Biochemist: The site on this high-potential iron-sulfur protein, from Comamonadaceae, is mostly loop, with leucines and alanines set among polar side chains and exposed backbone. How does a nanobody cover the greasy parts without stranding the polar ones?

The target sequence is: MVDEKEPQAVTLSYVSDASRVDKTKFPAYAAGSRCSTCALYQGAPSDASGPCPLFQGKRVAASGWCSAWAKKA

The starting nanobody is: QVQLQESGGGLVQPGGSLRLSCAASGSISHIDYEGWYRQDPGKGRELVALILSHGRTIYAGSVKGRFTISRDNAKNTVYLEMSSLKPEDTAVYYCNAIFIYGYYDYDEFWGQGTQVTVSS

Predicted starting complex, target first:
């Protein structure tokens, strides 16, 4: 599991729960933006966590978010 | 297939500047994420800077204010402008690109790396 305090998580502003996203820092944040809805997320729909390529395949929380979040096409 | 070729590395004194280039070639339709990582021997790769397809940039705290990532779409080239270089910036720098095709479907490409050495 990715730790919110590790250097890459800090760089990407990763939080394990999207409800904790700082909307003053990220005013474009939109509801529904979380790892489980991110184009890079590799977890199954029912999983609580899954791998993310931006973290070298380490697991991110499905309910999490980072500043590199991208909508699925 | 996509190939990434880094250039611009070298030996520089502390406080100096370098510009790294990453030229992409091959069948390039779009790139969702491009970035620079760096690696010391025996350690994992550290994200240095990331640029998204719409131009938003993200920097590691250790390089913010000193490094600038940019992209020239006409040349399919991403740059890392490095200034105020410190000995701790010494590493092999790798260019990375991620293409997203859909749910659970992406490709990731890496360059071969370019050495940056900051030493007095």
């Amino acid at each position: 599991m990715v730790d919110e305090k590790e250097p890459q998580a800090v760089t990407l502003s990763y939080v394990s729960d999207a409800s904790r996203v700082d909307k003053t820092k990220f005013p474009a944040y939109a509801a529904g933006s979380r790892c489980s809805t991110c184009a890079l997320y590799q977890g199954a729909p029912s999983d609580a966590s899954g791998p993310c390529p931006l973290f070298q395949g380490k697991r991110v929380a499905a309910s999490g978010w980072c500043s590199a979040w991208a909508k699925k096409a | 297939q996509v190939q990434l070729q880094e250039s611009g590395g070298g030996l520089v004194q502390p406080g100096g500047s370098l510009r790294l280039s990453c030229a992409a070639s091959g069948s390039i339709s779009h790139i969702d994420y491009e970035g620079w990582y760096r690696q010391d021997p025996g350690k994992g790769r550290e994200l240095v800077a990331l640029i998204l397809s719409h131009g938003r940039t993200i920097y590691a705290g250790s390089v913010k204010g000193r490094f600038t990532i940019s992209r020239d779409n006409a040349k399919n080239t991403v740059y890392l402008e490095m200034s105020s270089l410190k000995p701790e910036d010494t590493a092999v720098y790798y260019c990375n690109a991620i293409f997203i095709y859909g749910y659970y479907d992406y490709d990731e490409f890496w360059g071969q790396g370019t050495q940056v050495t900051v030493s007095s």

Structural biologist: Every structure and binding effect here is computed, not measured. Numbering is sequential along each chain, with no antibody scheme. The binder's Y33, in CDR1, lies against target L40, L54, A68 and A70. Framework and CDR2 residues cover the target's helix around L12, plus S67 and A68, while CDR3 meets target A39 to G43, P53 and K72.

Biochemist: The first trial changes the binder's CDR3: Y to R at position 103 and Y to W at position 106. Is that affinity-enhancing, affinity-reducing or neutral?

Structural biologist: Neutral, as predicted, so the start remains the running best. R103 gains a hydrogen bond to the backbone of target G43, but puts a positive charge near K72, where tyrosine used to pack. W106 keeps the contacts with target Q42 and P53 and adds G57. Gains and costs may cancel.

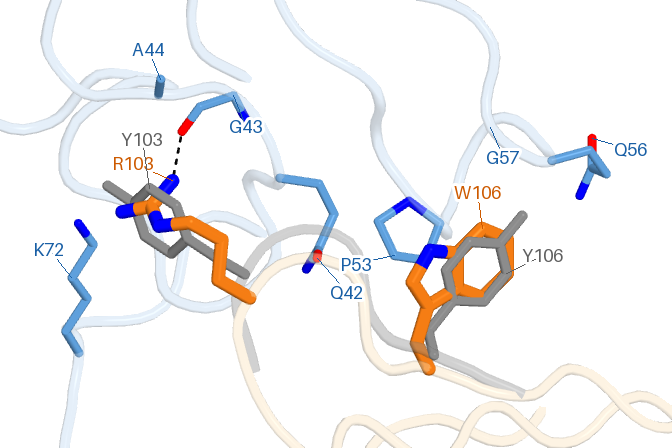
Y to R at position 103 and Y to W at position 106 near target G43, P53 and K72, with the old binder overlaid on the new pose; old side chains are gray, new ones orange and target residues blue. Here and below, any dashes link polar atoms that lie close in one sampled model; the discussion ignores those that don't recur across predictions.

Biochemist: In CDR2, L to I at position 52, I to V at position 58 and Y to L at position 59: keep or toss?

Structural biologist: Either; predicted binding hardly moves, so the start stays. I52 still rests on target A68, and position 59 only grazes T11 before and after. The shorter V58 loosens its hold on target T11, L12, S67 and A68, perhaps offset by new contacts from binder R56.

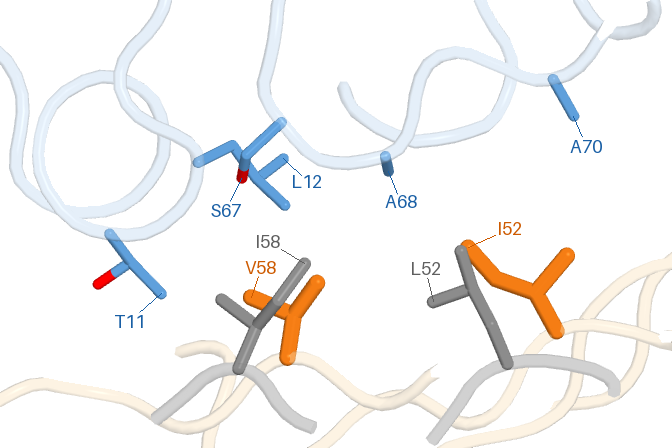
I to V at position 58 and L to I at position 52, beside target T11, L12, S67 and A68.

Biochemist: What consequence do L to R at position 50 and I to T at position 100 have?

Structural biologist: Predicted binding weakens, and both are dropped. The model cannot place this variant reliably, so I can only infer why. Binder L50 sits at the edge of target L12 and A68, and I100 covers A39 and L40. A charge or hydroxyl may suit those nonpolar surfaces poorly.

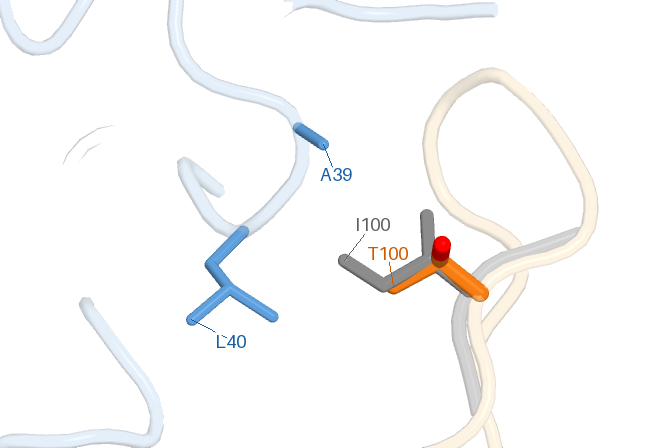
I to T at position 100, overlaid on the earlier pose beside target A39 and L40.

Biochemist: How would you classify F to Y at position 99 with I to V at position 100?

Structural biologist: As neutral in the prediction, and neither is retained. Position 99 has no lasting target contact with either ring. V100 loses target A39 but stays on L40, suggesting that a smaller hydrophobe is tolerated.

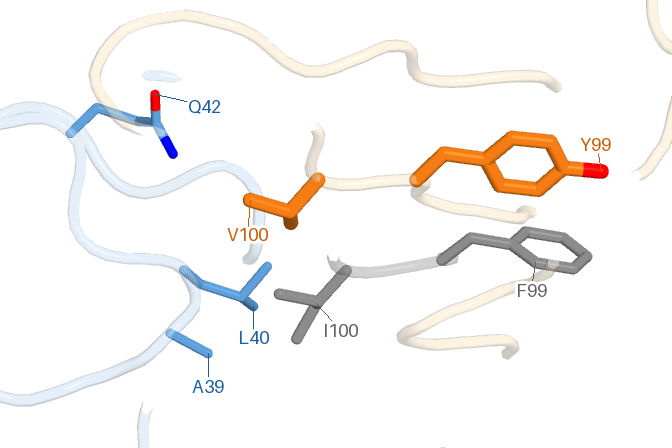
I to V at position 100 and F to Y at position 99, with target A39, L40 and Q42.

Biochemist: Y to D at position 59, I to R at position 98 and Y to I at position 104: keep or toss?

Structural biologist: Toss; binding is predicted to be far worse, with no trustworthy pose. Binder I98 normally packs against target L40, an awkward place for a charge. Removing Y104 also removes a side chain that hydrogen-bonds to the backbone of target G43. Position 59 is peripheral, but I cannot apportion the blame.

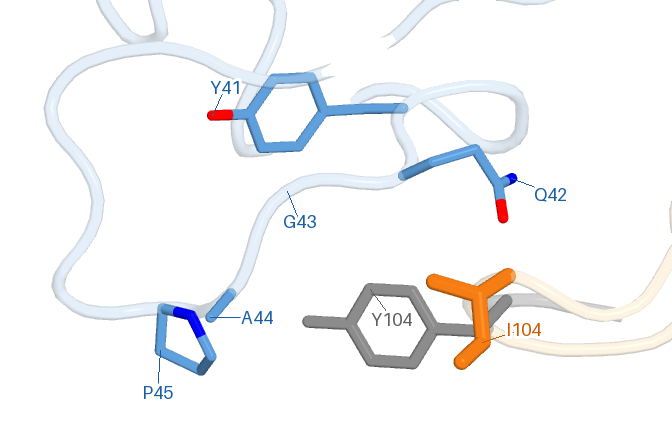
Y to I at position 104, overlaid on the earlier pose near target Q42 and G43.

Biochemist: What follows from Y to T at position 59 with Y to R at position 103?

Structural biologist: Essentially no change in predicted binding, so the start stands. T59 just brushes target T11, as tyrosine does. R103 again trades packing on target K72 for a bond to the G43 backbone and a nearby like charge.

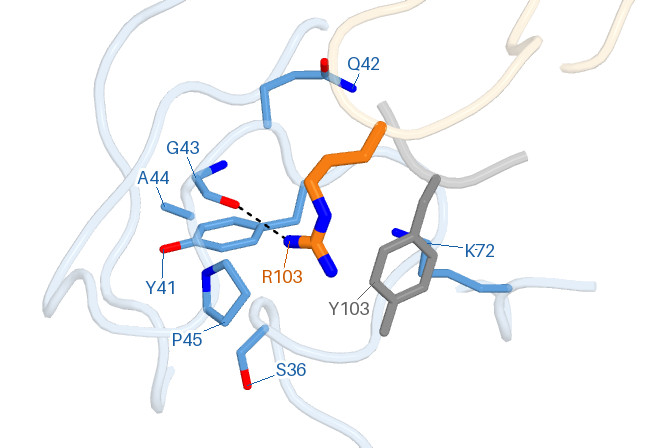
Y to R at position 103, near target G43 and K72.

Biochemist: Classify Y to W at position 33, R to H at position 56 and Y to E at position 103.

Structural biologist: Neutral by prediction, and none carries forward. W33 preserves the hydrogen bond to target A68's backbone and much of the packing, while H56 preserves the bond to S67's backbone. E103 forms no steady contact, even with target K72 available, so position 103 seems to contribute little.

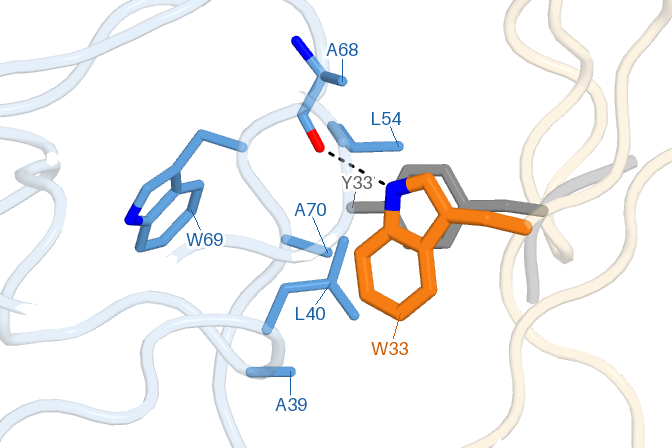
Y to W at position 33, among target A39, L40, L54, A68 and A70.

Biochemist: L to M at position 52 and I to M at position 58: keep or toss?

Structural biologist: Keep; predicted binding improves, making this the running best. M52 packs on target A68 as leucine does, and M58 retains L12, S67 and A68 while giving up T11. The contacts alone don't explain the gain. Flexible, unbranched side chains may fit this shallow surface better.

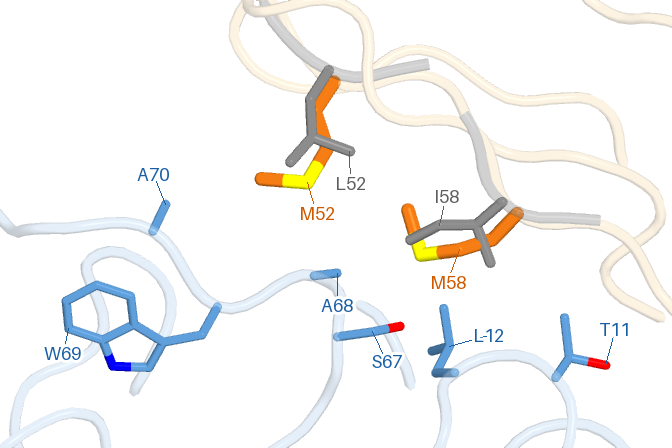
I to M at position 58 and L to M at position 52, against target L12, S67 and A68.

Biochemist: From there, what do M to Y at position 52 and Y to Q at position 106 do to binding?

Structural biologist: It is predicted to become much weaker, so both go. Y52 reaches target L40 and A70 and bonds to A68's backbone, but binder Y33 loses its packing on A68, and M58 loses S67. Q106 hydrogen-bonds to target Q42 yet abandons P53. The new bonds apparently cannot repay the disturbed packing.

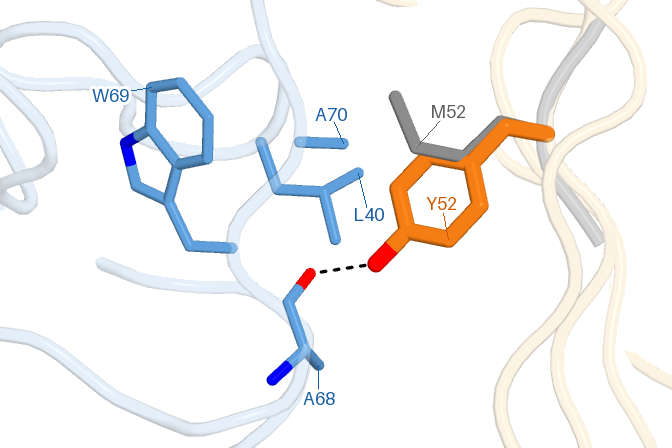
M to Y at position 52 near target L40, A68 and A70, with the old binder overlaid on the new pose.

Biochemist: Where would you class E to R at position 34 with Y to N at position 104?

Structural biologist: As affinity-enhancing in the model, and it becomes the running best. Position 34 has no steady target contact either way. N104 gives up tyrosine's contacts around target G43 and A44, instead hydrogen-bonding to K72 and, through its own backbone, to Q42. Binder Y106 also gains target L40. A compact amide plausibly suits this loop, though the charge reversal could contribute indirectly.

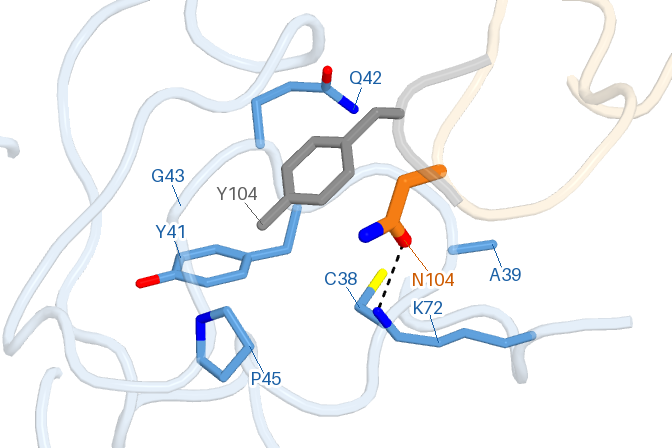
Y to N at position 104, near target Q42, G43 and K72.

Biochemist: M to L at position 58 and Y to I at position 106: keep or toss?

Structural biologist: Toss; modelled binding worsens. Where M58 packs on target S67 and A68, branched L58 only skims them. I106 holds target Q42 and P53 but loses L40. Either loss could matter.

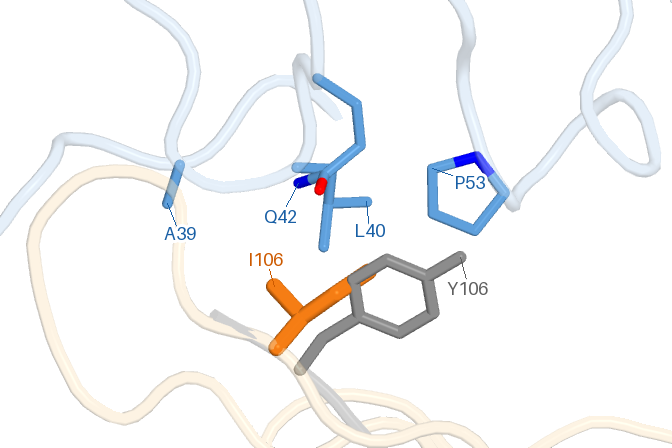
Y to I at position 106, beside target L40, Q42 and P53.

Biochemist: What is the effect of M to T at position 52, M to I at position 58 and N to Y at position 104?

Structural biologist: Predicted binding falls sharply, and the running best holds. Short T52 scarcely reaches target A68, and Y104 replaces the hydrogen bonds to Q42 and K72 with packing on Q42. I58 touches more of the target than methionine does, so broader contact is no guarantee.

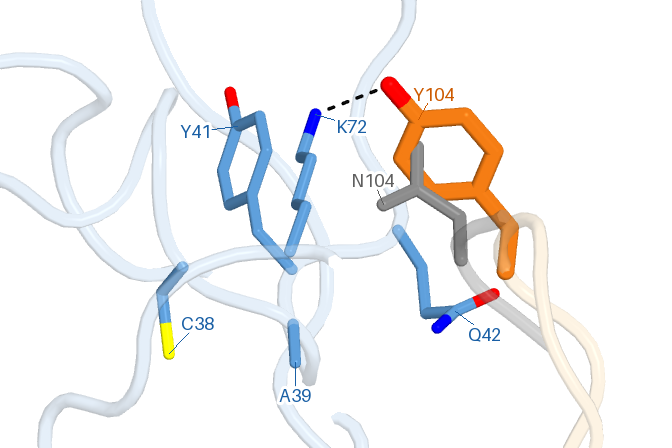
N to Y at position 104, near target Q42 and K72.

Biochemist: Classify I to D at position 31, I to M at position 100 and G to P at position 102.

Structural biologist: Affinity-enhancing, the prediction says, and all three enter the running best. M100 keeps target L40 and exchanges A39 for A70. Position 31 stays clear of the target, and P102 merely brushes A73. Binder I98 gains target P53, and N104 gains a bond to C38's backbone. Proline may steady CDR3, but no substitution is isolated.

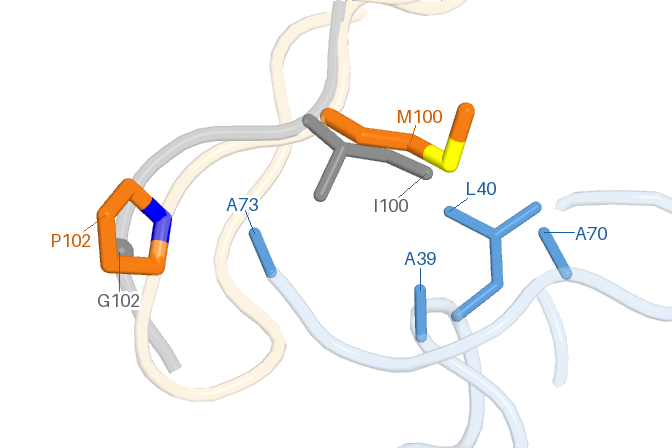
I to M at position 100 and G to P at position 102, with target A39, L40, A70 and A73.

Biochemist: M to L at position 58 with Y to S at position 59: keep or toss?

Structural biologist: Toss; binding is expected to weaken. L58 again turns firm packing, here on target L12, S67 and A68, into glancing contact. Position 59 stays marginal beside target T11, making leucine the likelier cause.

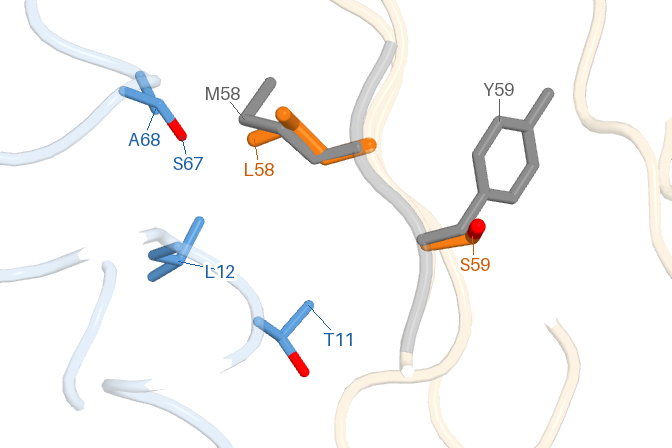
M to L at position 58 and Y to S at position 59, near target T11, L12, S67 and A68.

Biochemist: What consequence do L to Q at position 50 and N to R at position 104 have?

Structural biologist: Weaker predicted binding, so neither stays. In the running best, N104 bonds to the backbones of target C38, A39 and Y41, and to K72. R104 keeps C38 and adds S36, but loses the other three bonds and brings positive charge close to K72. Q50, like leucine, makes only faint contact, though it adds polarity near target L12 and L54.

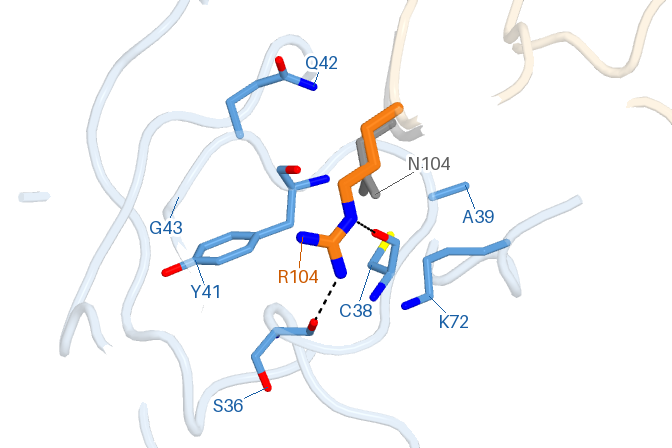
N to R at position 104, among target S36, C38, Y41 and K72.

Biochemist: How do you classify I to F at position 98, N to G at position 104 and Y to W at position 106?

Structural biologist: Strongly affinity-reducing in the model, and discarded. G104 loses all of asparagine's hydrogen bonds, and F98 shifts from target L40 toward L54. W106 retains target Q42 and P53 and appeared earlier in a neutral variant, so I suspect the other two.

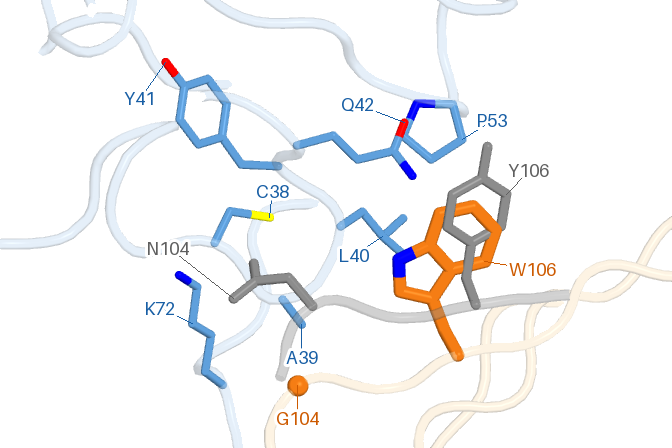
N to G at position 104 and Y to W at position 106, near target C38, L40, Q42 and P53.

Biochemist: M to K at position 52 and N to Y at position 104: keep or toss?

Structural biologist: Toss; predicted binding is far worse. K52 bonds to target W69's backbone but loses A70 and sets a charge against A68. Y104 keeps the bonds to target Q42 and K72, but not those to the C38, A39 and Y41 backbones, probably because a ring cannot nestle there as an amide does.

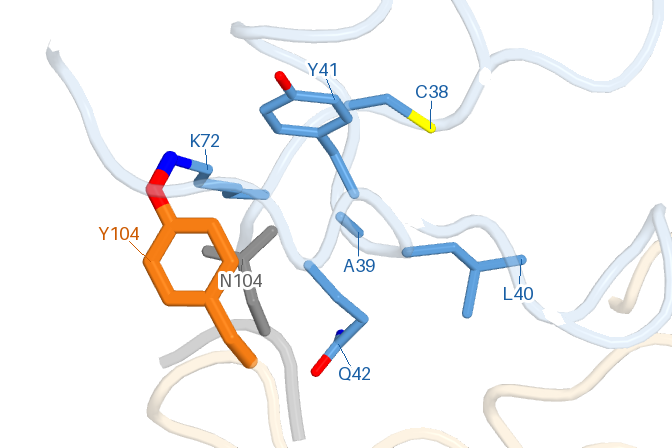
N to Y at position 104, beside target C38, A39, Y41 and K72.

Biochemist: Which design comes out best overall?

Structural biologist: The one carrying D31, R34, M52, M58, M100, P102 and N104. It is predicted to bind far better than the start, with a confidently modelled interface.

Its sequence is: QVQLQESGGGLVQPGGSLRLSCAASGSISHDDYRGWYRQDPGKGRELVALIMSHGRTMYAGSVKGRFTISRDNAKNTVYLEMSSLKPEDTAVYYCNAIFMYPYNDYDEFWGQGTQVTVSS

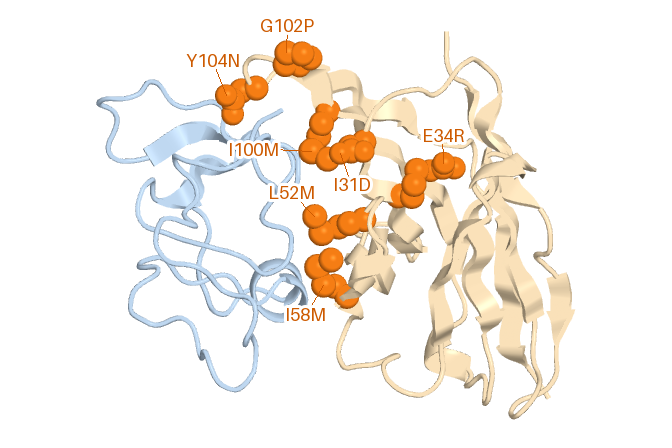
The whole final complex, with the target pale blue, the binder pale orange and side chains that differ from the start as orange spheres.

Biochemist: So what does this target want from a binder?

Structural biologist: The predictions favor nonpolar cover with well-placed hydrogen bonds. On the binder, that means an aromatic donor at 33 against target L40, L54 and A68, leucine at 47 on the helix, and a donor at 56 for S67's backbone. Methionines suit 52 and 58 around target A68, hydrophobes at 98 and 100 cover L40, and an aromatic at 106 spans Q42 and P53. At 104, they favor asparagine, bonding to the target's loop backbone and K72.

They disfavor leucine at 58, replacing N104 with something bulky, cationic or lacking a side chain, and putting charges against the nonpolar patch. Those lessons are inferences, since the substitutions always come in groups.